User: The target is MgrA, an HTH-type transcriptional regulator from Leucobacter, and the site is a mostly helical patch of its surface. How does this 64-residue minibinder sit there?

Target: MPHVGQDTREIELADQLTFQLYAASRAMVSAYRKELQPFNLTYTQYLTMRAVWSGDGRPVSDLCAELELDSGTISPLLTRLEASGYISRERVSDDGRQVRVFCTPLGRDLRAQLMHLPGSVAEASAISEPEIERLCGMLGTLREAVRGV

Starting binder: GLTREEKLQRMNKAAYNFEVRQELIPPSEEARKIWYQMDELFQLFIKGTVTDEDVEELERLAKQ

Computed backbone of the complex, before any changes:
Amino acid sequence: MPHVGQDTREIELADQLTFQLYAASRAMVSAYRKELQPFNLTYTQYLTMRAVWSGDGRPVSDLCAELELDSGTISPLLTRLEASGYISRERVSDDGRQVRVFCTPLGRDLRAQLMHLPGSVAEASAISEPEIERLCGMLGTLREAVRGV
Amino acid sequence: GLTREEKLQRMNKAAYNFEVRQELIPPSEEARKIWYQMDELFQLFIKGTVTDEDVEELERLAKQ
Repeated sequence: MPHVGQDTREIELADQLTFQLYAASRAMVSAYRKELQPFNLTYTQYLTMRAVWSGDGRPVSDLCAELELDSGTISPLLTRLEASGYISRERVSDDGRQVRVFCTPLGRDLRAQLMHLPGSVAEASAISEPEIERLCGMLGTLREAVRGV
Repeated sequence: GLTREEKLQRMNKAAYNFEVRQELIPPSEEARKIWYQMDELFQLFIKGTVTDEDVEELERLAKQ
């Protein structure tokens, strides 16, 4: 039962929006992790591969922006994925300041092996597809409203 | 000595175990430093210059 507009010191943790976001995020990441473990991929590495699969040859800066990660965070993620053979990095200028990320054949094979994963996690959640769409919309509105606070 | 494939398998497994712990717990300043040290060793792997001792060092770092 939601308690929006009530004295927050009286609200149970289960009814606090911020706590629910914290707990749900951890639960969803854990569900993905179980499926990703055989590949030695973290959830963040999986998201990075999703971004790479969406467009080949993307600049690292575009990946940072989409993933909402800084360069200090994304560079080690890319190094791990490159070491595993899933991506390659190419410098596009003589000074080497722009780096573009390409999916390898092994990275495309990984996509094929994992393409069912979002559906499998959604089925396990027992939340219908329309409810998921509604929830994603509400979360997007929330993120926009609190951005920069 | 370890083959290149054996080095990668050991390094990836150790790094995965460390990185998953960081996904479940917000990373501390110390954890970030360890992560960058492990990144340096993965860069040596990509260059083909990582040694057996480097692999052991990565495994020690990952247990912290």

Reply: Two binder helices and their connecting loop cover target residues around Arg33, Thr42, Pro76 and Arg80. All structures here are modelled, and all binding effects are predicted from them rather than measured. Each mutant is built on and compared with the best design so far, the incumbent.

User: Binder Val20 touches target Arg33, Ile25 has no steady partner, and Phe42 rests against target Arg80 and Ala83. Does Val20Ile/Ile25Leu/Phe42Tyr weaken predicted binding?

Reply: No, it is predicted to strengthen it, and becomes the incumbent. Ile20 adds a backbone hydrogen bond to target Arg33, Tyr42 hydrogen-bonds to target Arg80, and binder Leu24 now reaches target Arg26. Leu25 still lacks a partner. No single replacement can be credited.

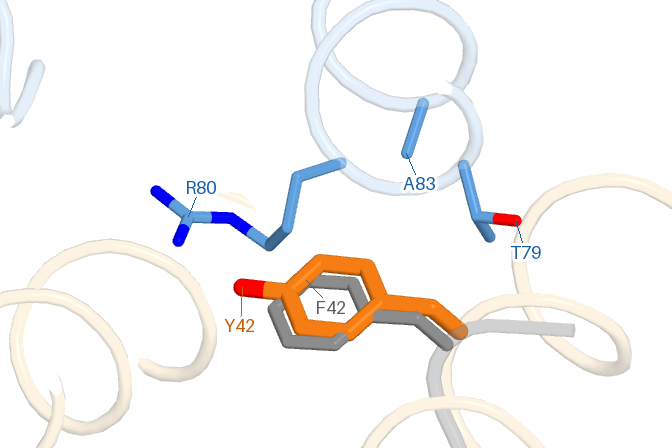
Phe42Tyr beside target Arg80 and Ala83, with the old side chain gray, the new orange and target residues blue. Each close-up shows one of several predicted models, with close polar atoms joined by dashes; the text counts only contacts that most of the models share.

User: Binder Glu19 salt-bridges target Arg80 and hydrogen-bonds to Gln45; binder Glu23 salt-bridges target Arg33 and bonds to the Tyr43 and Thr44 backbone. Following Glu19Gln/Glu23Lys, how does binding compare?

Reply: It is predicted to be far worse, with no reliable placement. Removing two negative charges beside arginines and adding a positive one probably spoils the electrostatic match.

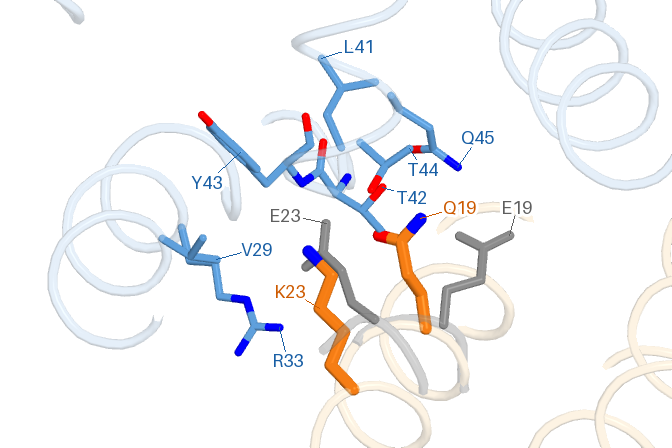
Glu19Gln/Glu23Lys overlaid on the earlier pose, near target Arg33, Thr42 and Gln45.

User: Binder Tyr16 lies against target Gln37, Asn40, Leu41 and Thr42; binder Tyr36 touches target Pro76 and hydrogen-bonds to Gly72's backbone. Which should bind tighter, Tyr16Met/Tyr36Met or the incumbent?

Reply: The incumbent, by a large predicted margin. Met16 keeps only target Asn40 and Thr42, and Met36 loses steady contact. Flexible methionine probably substitutes poorly for a broad ring bearing a hydroxyl.

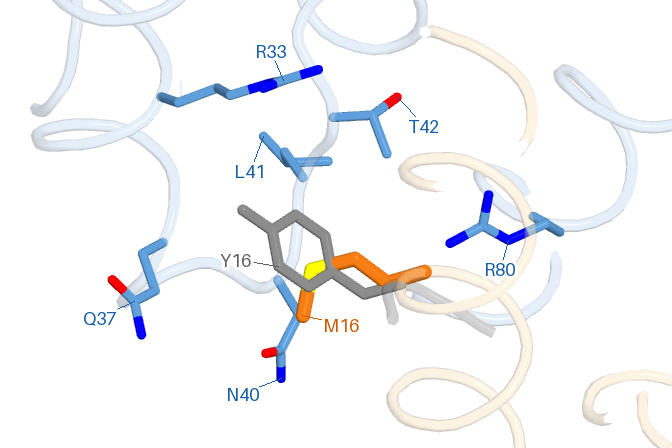
Tyr16Met beside target Gln37, Asn40, Leu41 and Thr42.

User: Tyr16Val/Phe45Ile changes that same first-helix tyrosine, plus a second-helix ring touching target Ala83. Does it weaken binding?

Reply: Yes, greatly, in the prediction. Ile45 still meets target Ala83, but Val16 misses target Gln37, and binder Glu19 loses its bond to target Gln45. The smaller side chains may cover the surface less well.

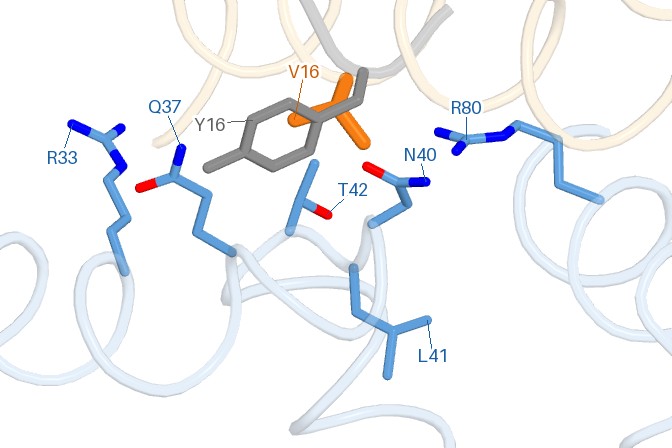
Tyr16Val beside target Gln37, Asn40 and Thr42.

User: Glu23Gly/Tyr42Phe removes the loop carboxylate paired with target Arg33 and the hydroxyl bonded to target Arg80. How does this mutant compare?

Reply: It is predicted to bind comparably, so the incumbent stays. Gly23 makes no lasting contact, but binder Leu25 settles against target Thr44, Thr73 and Leu77, which may compensate. Phe42 retains the ring's packing.

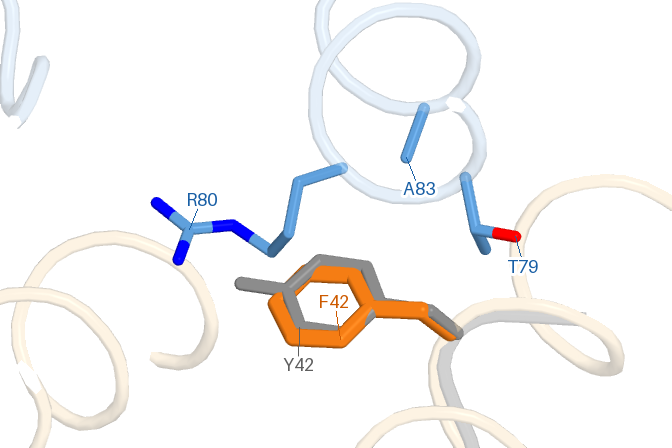
Tyr42Phe beside target Thr79, Arg80 and Ala83.

User: Binder Ala15 touches target Arg80, Leu24 meets target Arg26 and Val29, and Asp39 hydrogen-bonds to target Thr79. Which is favored, Ala15Leu/Leu24Phe/Asp39Gln or the incumbent?

Reply: The incumbent is expected to bind far more tightly. The mutant has no dependable bound arrangement. All three side chains grow, so crowding is plausible.

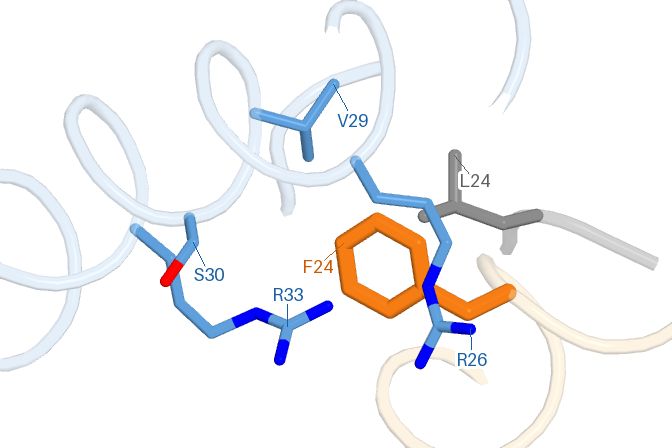
Leu24Phe beside target Arg26, Val29 and Arg33.

User: In the binder's first helix, Leu8 touches target Ala83 and Glu19 pairs with target Arg80. Does Leu8Met/Glu19Met weaken binding?

Reply: Yes, predicted binding falls sharply, and the placement becomes uncertain. Methionine cannot form the salt bridge, a likely cost, though Leu8Met may contribute.

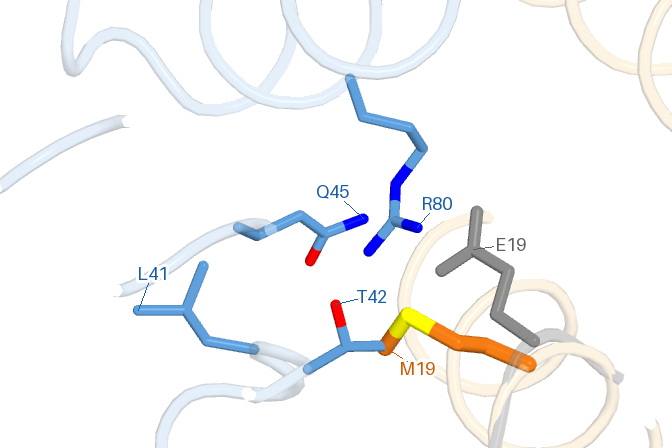
Glu19Met overlaid on the earlier pose, near target Gln45 and Arg80.

User: Binder Glu23 holds the target's Tyr43 and Thr44 backbone, Asp39 contacts target Pro76 and Thr79, and Ile46 meets target Glu82 and Ala83. How does Glu23Ile/Asp39Pro/Ile46Val compare?

Reply: Its computed binding is far worse, without a trustworthy pose. Proline may disrupt the second helix, while isoleucine brings a nonpolar branch to a polar spot.

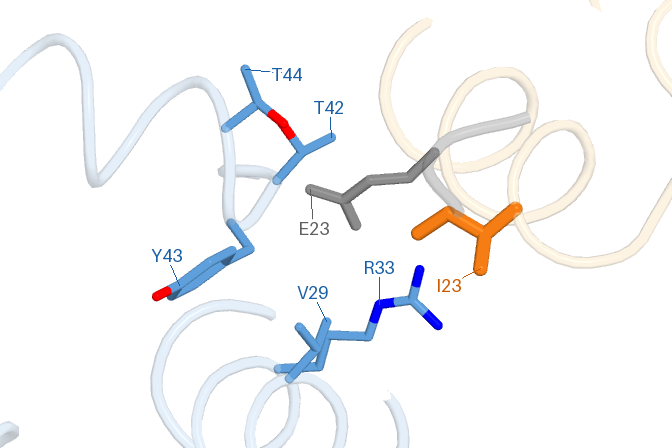
Glu23Ile overlaid on the earlier pose, near target Arg33, Tyr43 and Thr44.

User: Binder Ile20 contacts target Arg33, Leu24 covers target Arg26 and Val29, and binder Arg32 only grazes target Gly72 and Thr73. Which should bind tighter, Ile20Val/Leu24Gly/Arg32Lys or the incumbent?

Reply: The incumbent, the prediction says. Val20 still touches target Arg33 but loses the backbone bond, Gly24 and Lys32 have no stable partners, and binder Glu23 lets go of target Thr44. Leu24 may help anchor the loop.

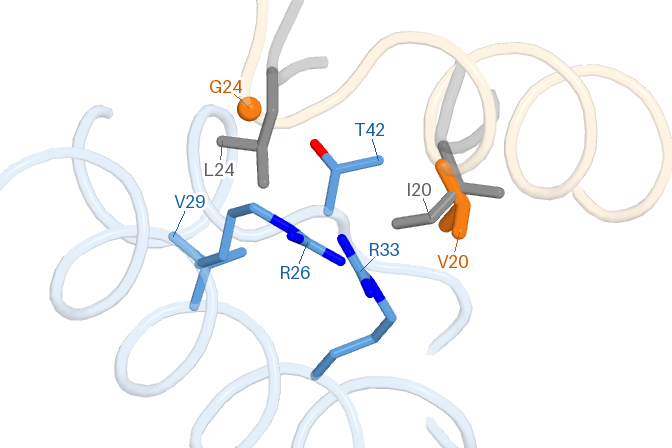
Ile20Val/Leu24Gly beside target Arg26, Val29 and Arg33.

User: Glu23Gln/Ile46Ser alters the charge facing target Arg33 and the nonpolar contact with target Glu82 and Ala83. Does it weaken binding?

Reply: Yes, the predicted loss is large, and no clear docking emerges. Glutamine cannot salt-bridge and serine offers little packing surface; either or both could matter.

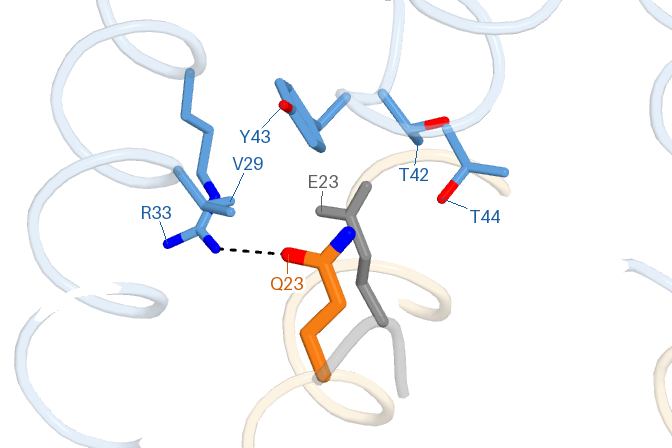
Glu23Gln beside target Arg33, Tyr43 and Thr44.

User: Binder Glu23 and Tyr36 both hydrogen-bond to target backbone, around Tyr43 and at Gly72 respectively. After Glu23Arg/Tyr36Phe, how does binding compare?

Reply: It is modelled as far weaker. Arg23 merely brushes target Val29, Tyr43 and Thr44, and Phe36 has no persistent contact. Repulsion from target Arg33 and the missing hydroxyl are plausible causes.

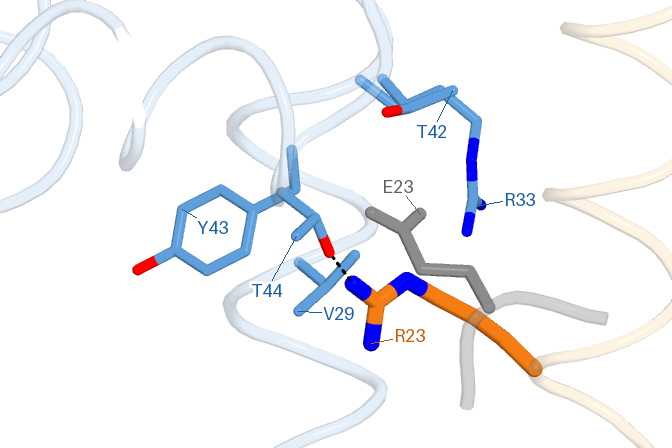
Glu23Arg beside target Val29, Arg33 and Tyr43.

User: Binder Asp39 touches target Pro76 and bonds to Thr79, while binder Tyr42 bonds to target Arg80. Which is favored, Asp39Ser/Tyr42Phe or the incumbent?

Reply: The mutant is predicted to bind more tightly and becomes the incumbent. Ser39 keeps target Pro76, and Phe42 keeps target Arg80 and Ala83, but both hydrogen bonds disappear. The contacts don't explain the gain; perhaps serine is cheaper to bury than aspartate.

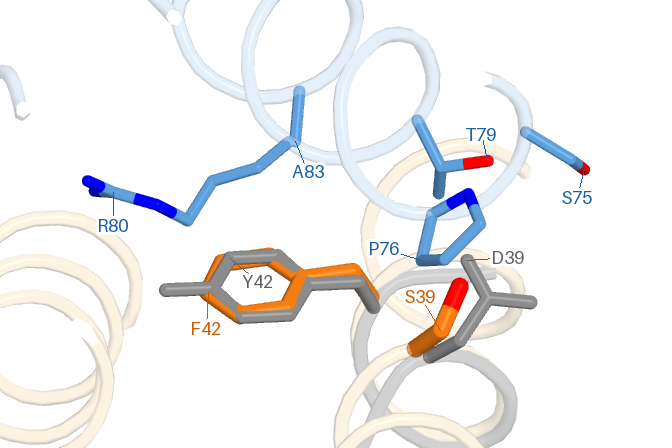
Asp39Ser/Tyr42Phe beside target Pro76, Thr79 and Arg80.

User: Binder Glu19 and Glu23 still pair with target Arg80 and Arg33. Does Glu19Tyr/Glu23Trp weaken binding?

Reply: Yes, severely, according to the prediction, which leaves the pose unresolved. The aromatics forfeit both salt bridges and may be too bulky.

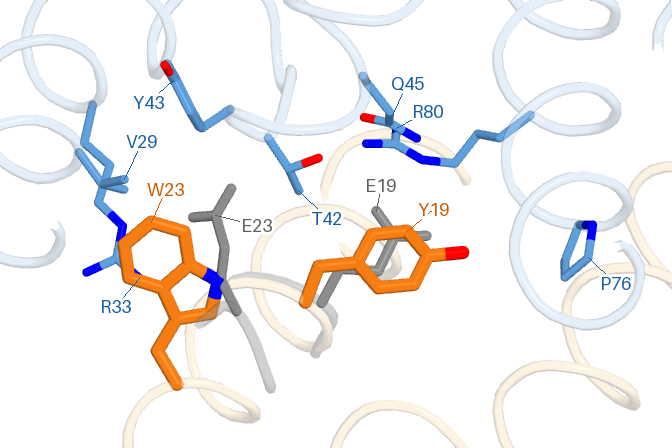
Glu19Tyr/Glu23Trp overlaid on the earlier pose, near target Arg33 and Arg80.

User: Following Glu19Met/Glu23Asp, at those same salt bridges, how does the binder compare?

Reply: Expected binding is far worse, with no settled placement. Methionine removes one charge, and aspartate keeps the other but may be too short to reach glutamate's partners.

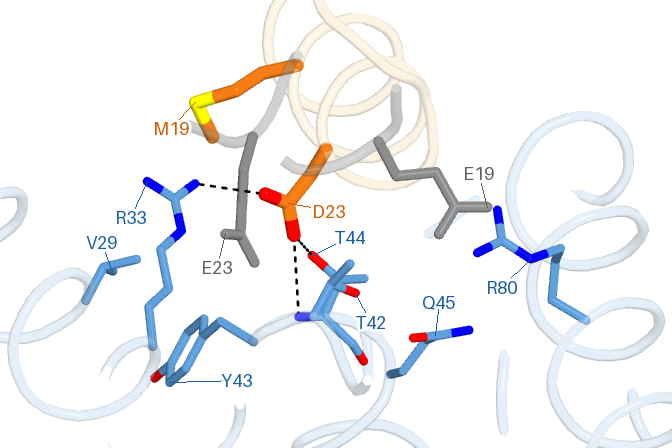
Glu19Met/Glu23Asp beside target Arg33, Thr44 and Arg80.

User: Binder Leu8 touches target Ala83 and Ser84, Tyr16 covers the target loop around Leu41, and Phe42 meets target Arg80 and Ala83. Which should bind tighter, Leu8Tyr/Tyr16Phe/Phe42Glu or the incumbent?

Reply: The incumbent, by a wide computed margin. The mutant cannot be placed reliably. Trading Phe42's ring for a charge may cost packing, but the three effects are inseparable.

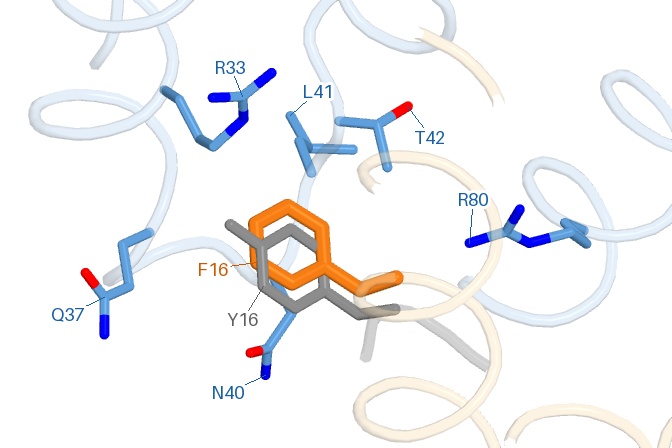
Tyr16Phe beside target Gln37, Asn40 and Leu41.

User: Binder Leu25 has no regular contact, and Gln43 hydrogen-bonds to target Thr79. Does Leu25Ile/Gln43Glu weaken binding?

Reply: No, predicted binding looks unaffected, and the incumbent stays. Ile25 remains unengaged; Glu43 keeps the bond and adds a salt bridge to target Arg89. The cost of shedding water may offset that pairing.

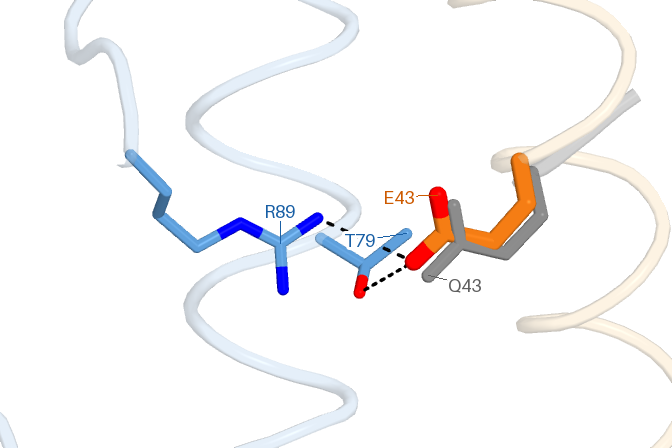
Gln43Glu beside target Thr79 and Arg89.

User: Binder Ala15 and Phe42 both lean on target Arg80. How does Ala15Asp/Phe42Arg compare?

Reply: It is predicted to bind far worse, with no convincing pose. Both positions probably suit uncharged packing, and Arg42 may repel target Arg80.

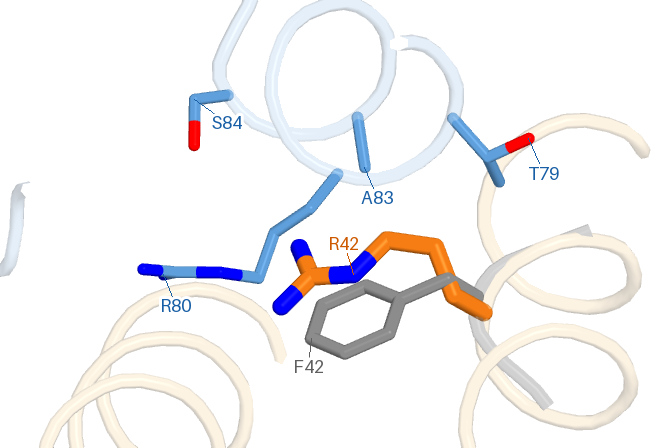
Phe42Arg overlaid on the earlier pose, near target Arg80 and Ala83.

User: Which design is best overall, and what does this target want?

Reply: The best carries Val20Ile/Ile25Leu/Asp39Ser, with position 42 back to phenylalanine. It is predicted to bind far better than the start, through a confidently modelled interface.

Final binder: GLTREEKLQRMNKAAYNFEIRQELLPPSEEARKIWYQMSELFQLFIKGTVTDEDVEELERLAKQ

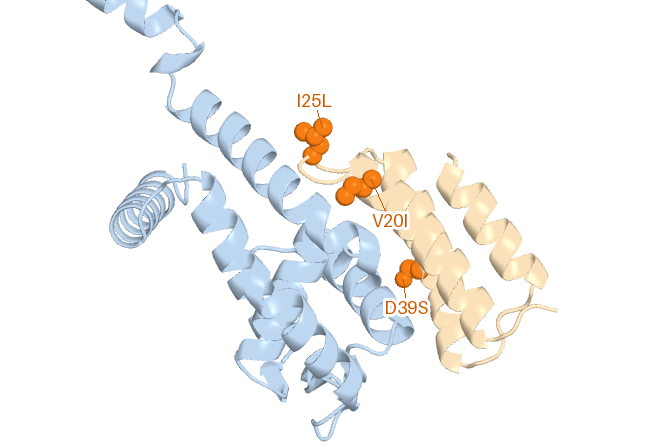
The final complex, target pale blue and binder pale orange, with side chains that differ from the start as orange spheres.

The predictions favor binder glutamates at 19 and 23, facing target Arg80 and Arg33, although glycine at 23 is tolerated in a mutant whose loop repacks. They favor tyrosine at binder 16 over the target's Asn40 to Thr42 loop, and at 36 for bonding to target Gly72.

Around these, they favor nonpolar packing from binder Ile20 and Leu24, a ring at 42, and small neutral residues at 15 and 39. Binder Leu8, Phe45 and Ile46 surround target Ala83; binder Asn12 and Trp35 also make contacts but are never varied.

They disfavor losing Glu19's charge, positive or bulky residues at 23, charges at 15 or 42, and proline in the second helix. Because the replacements come in groups, each preference is an inference, and an extra hydrogen bond or salt bridge does not guarantee better predicted binding.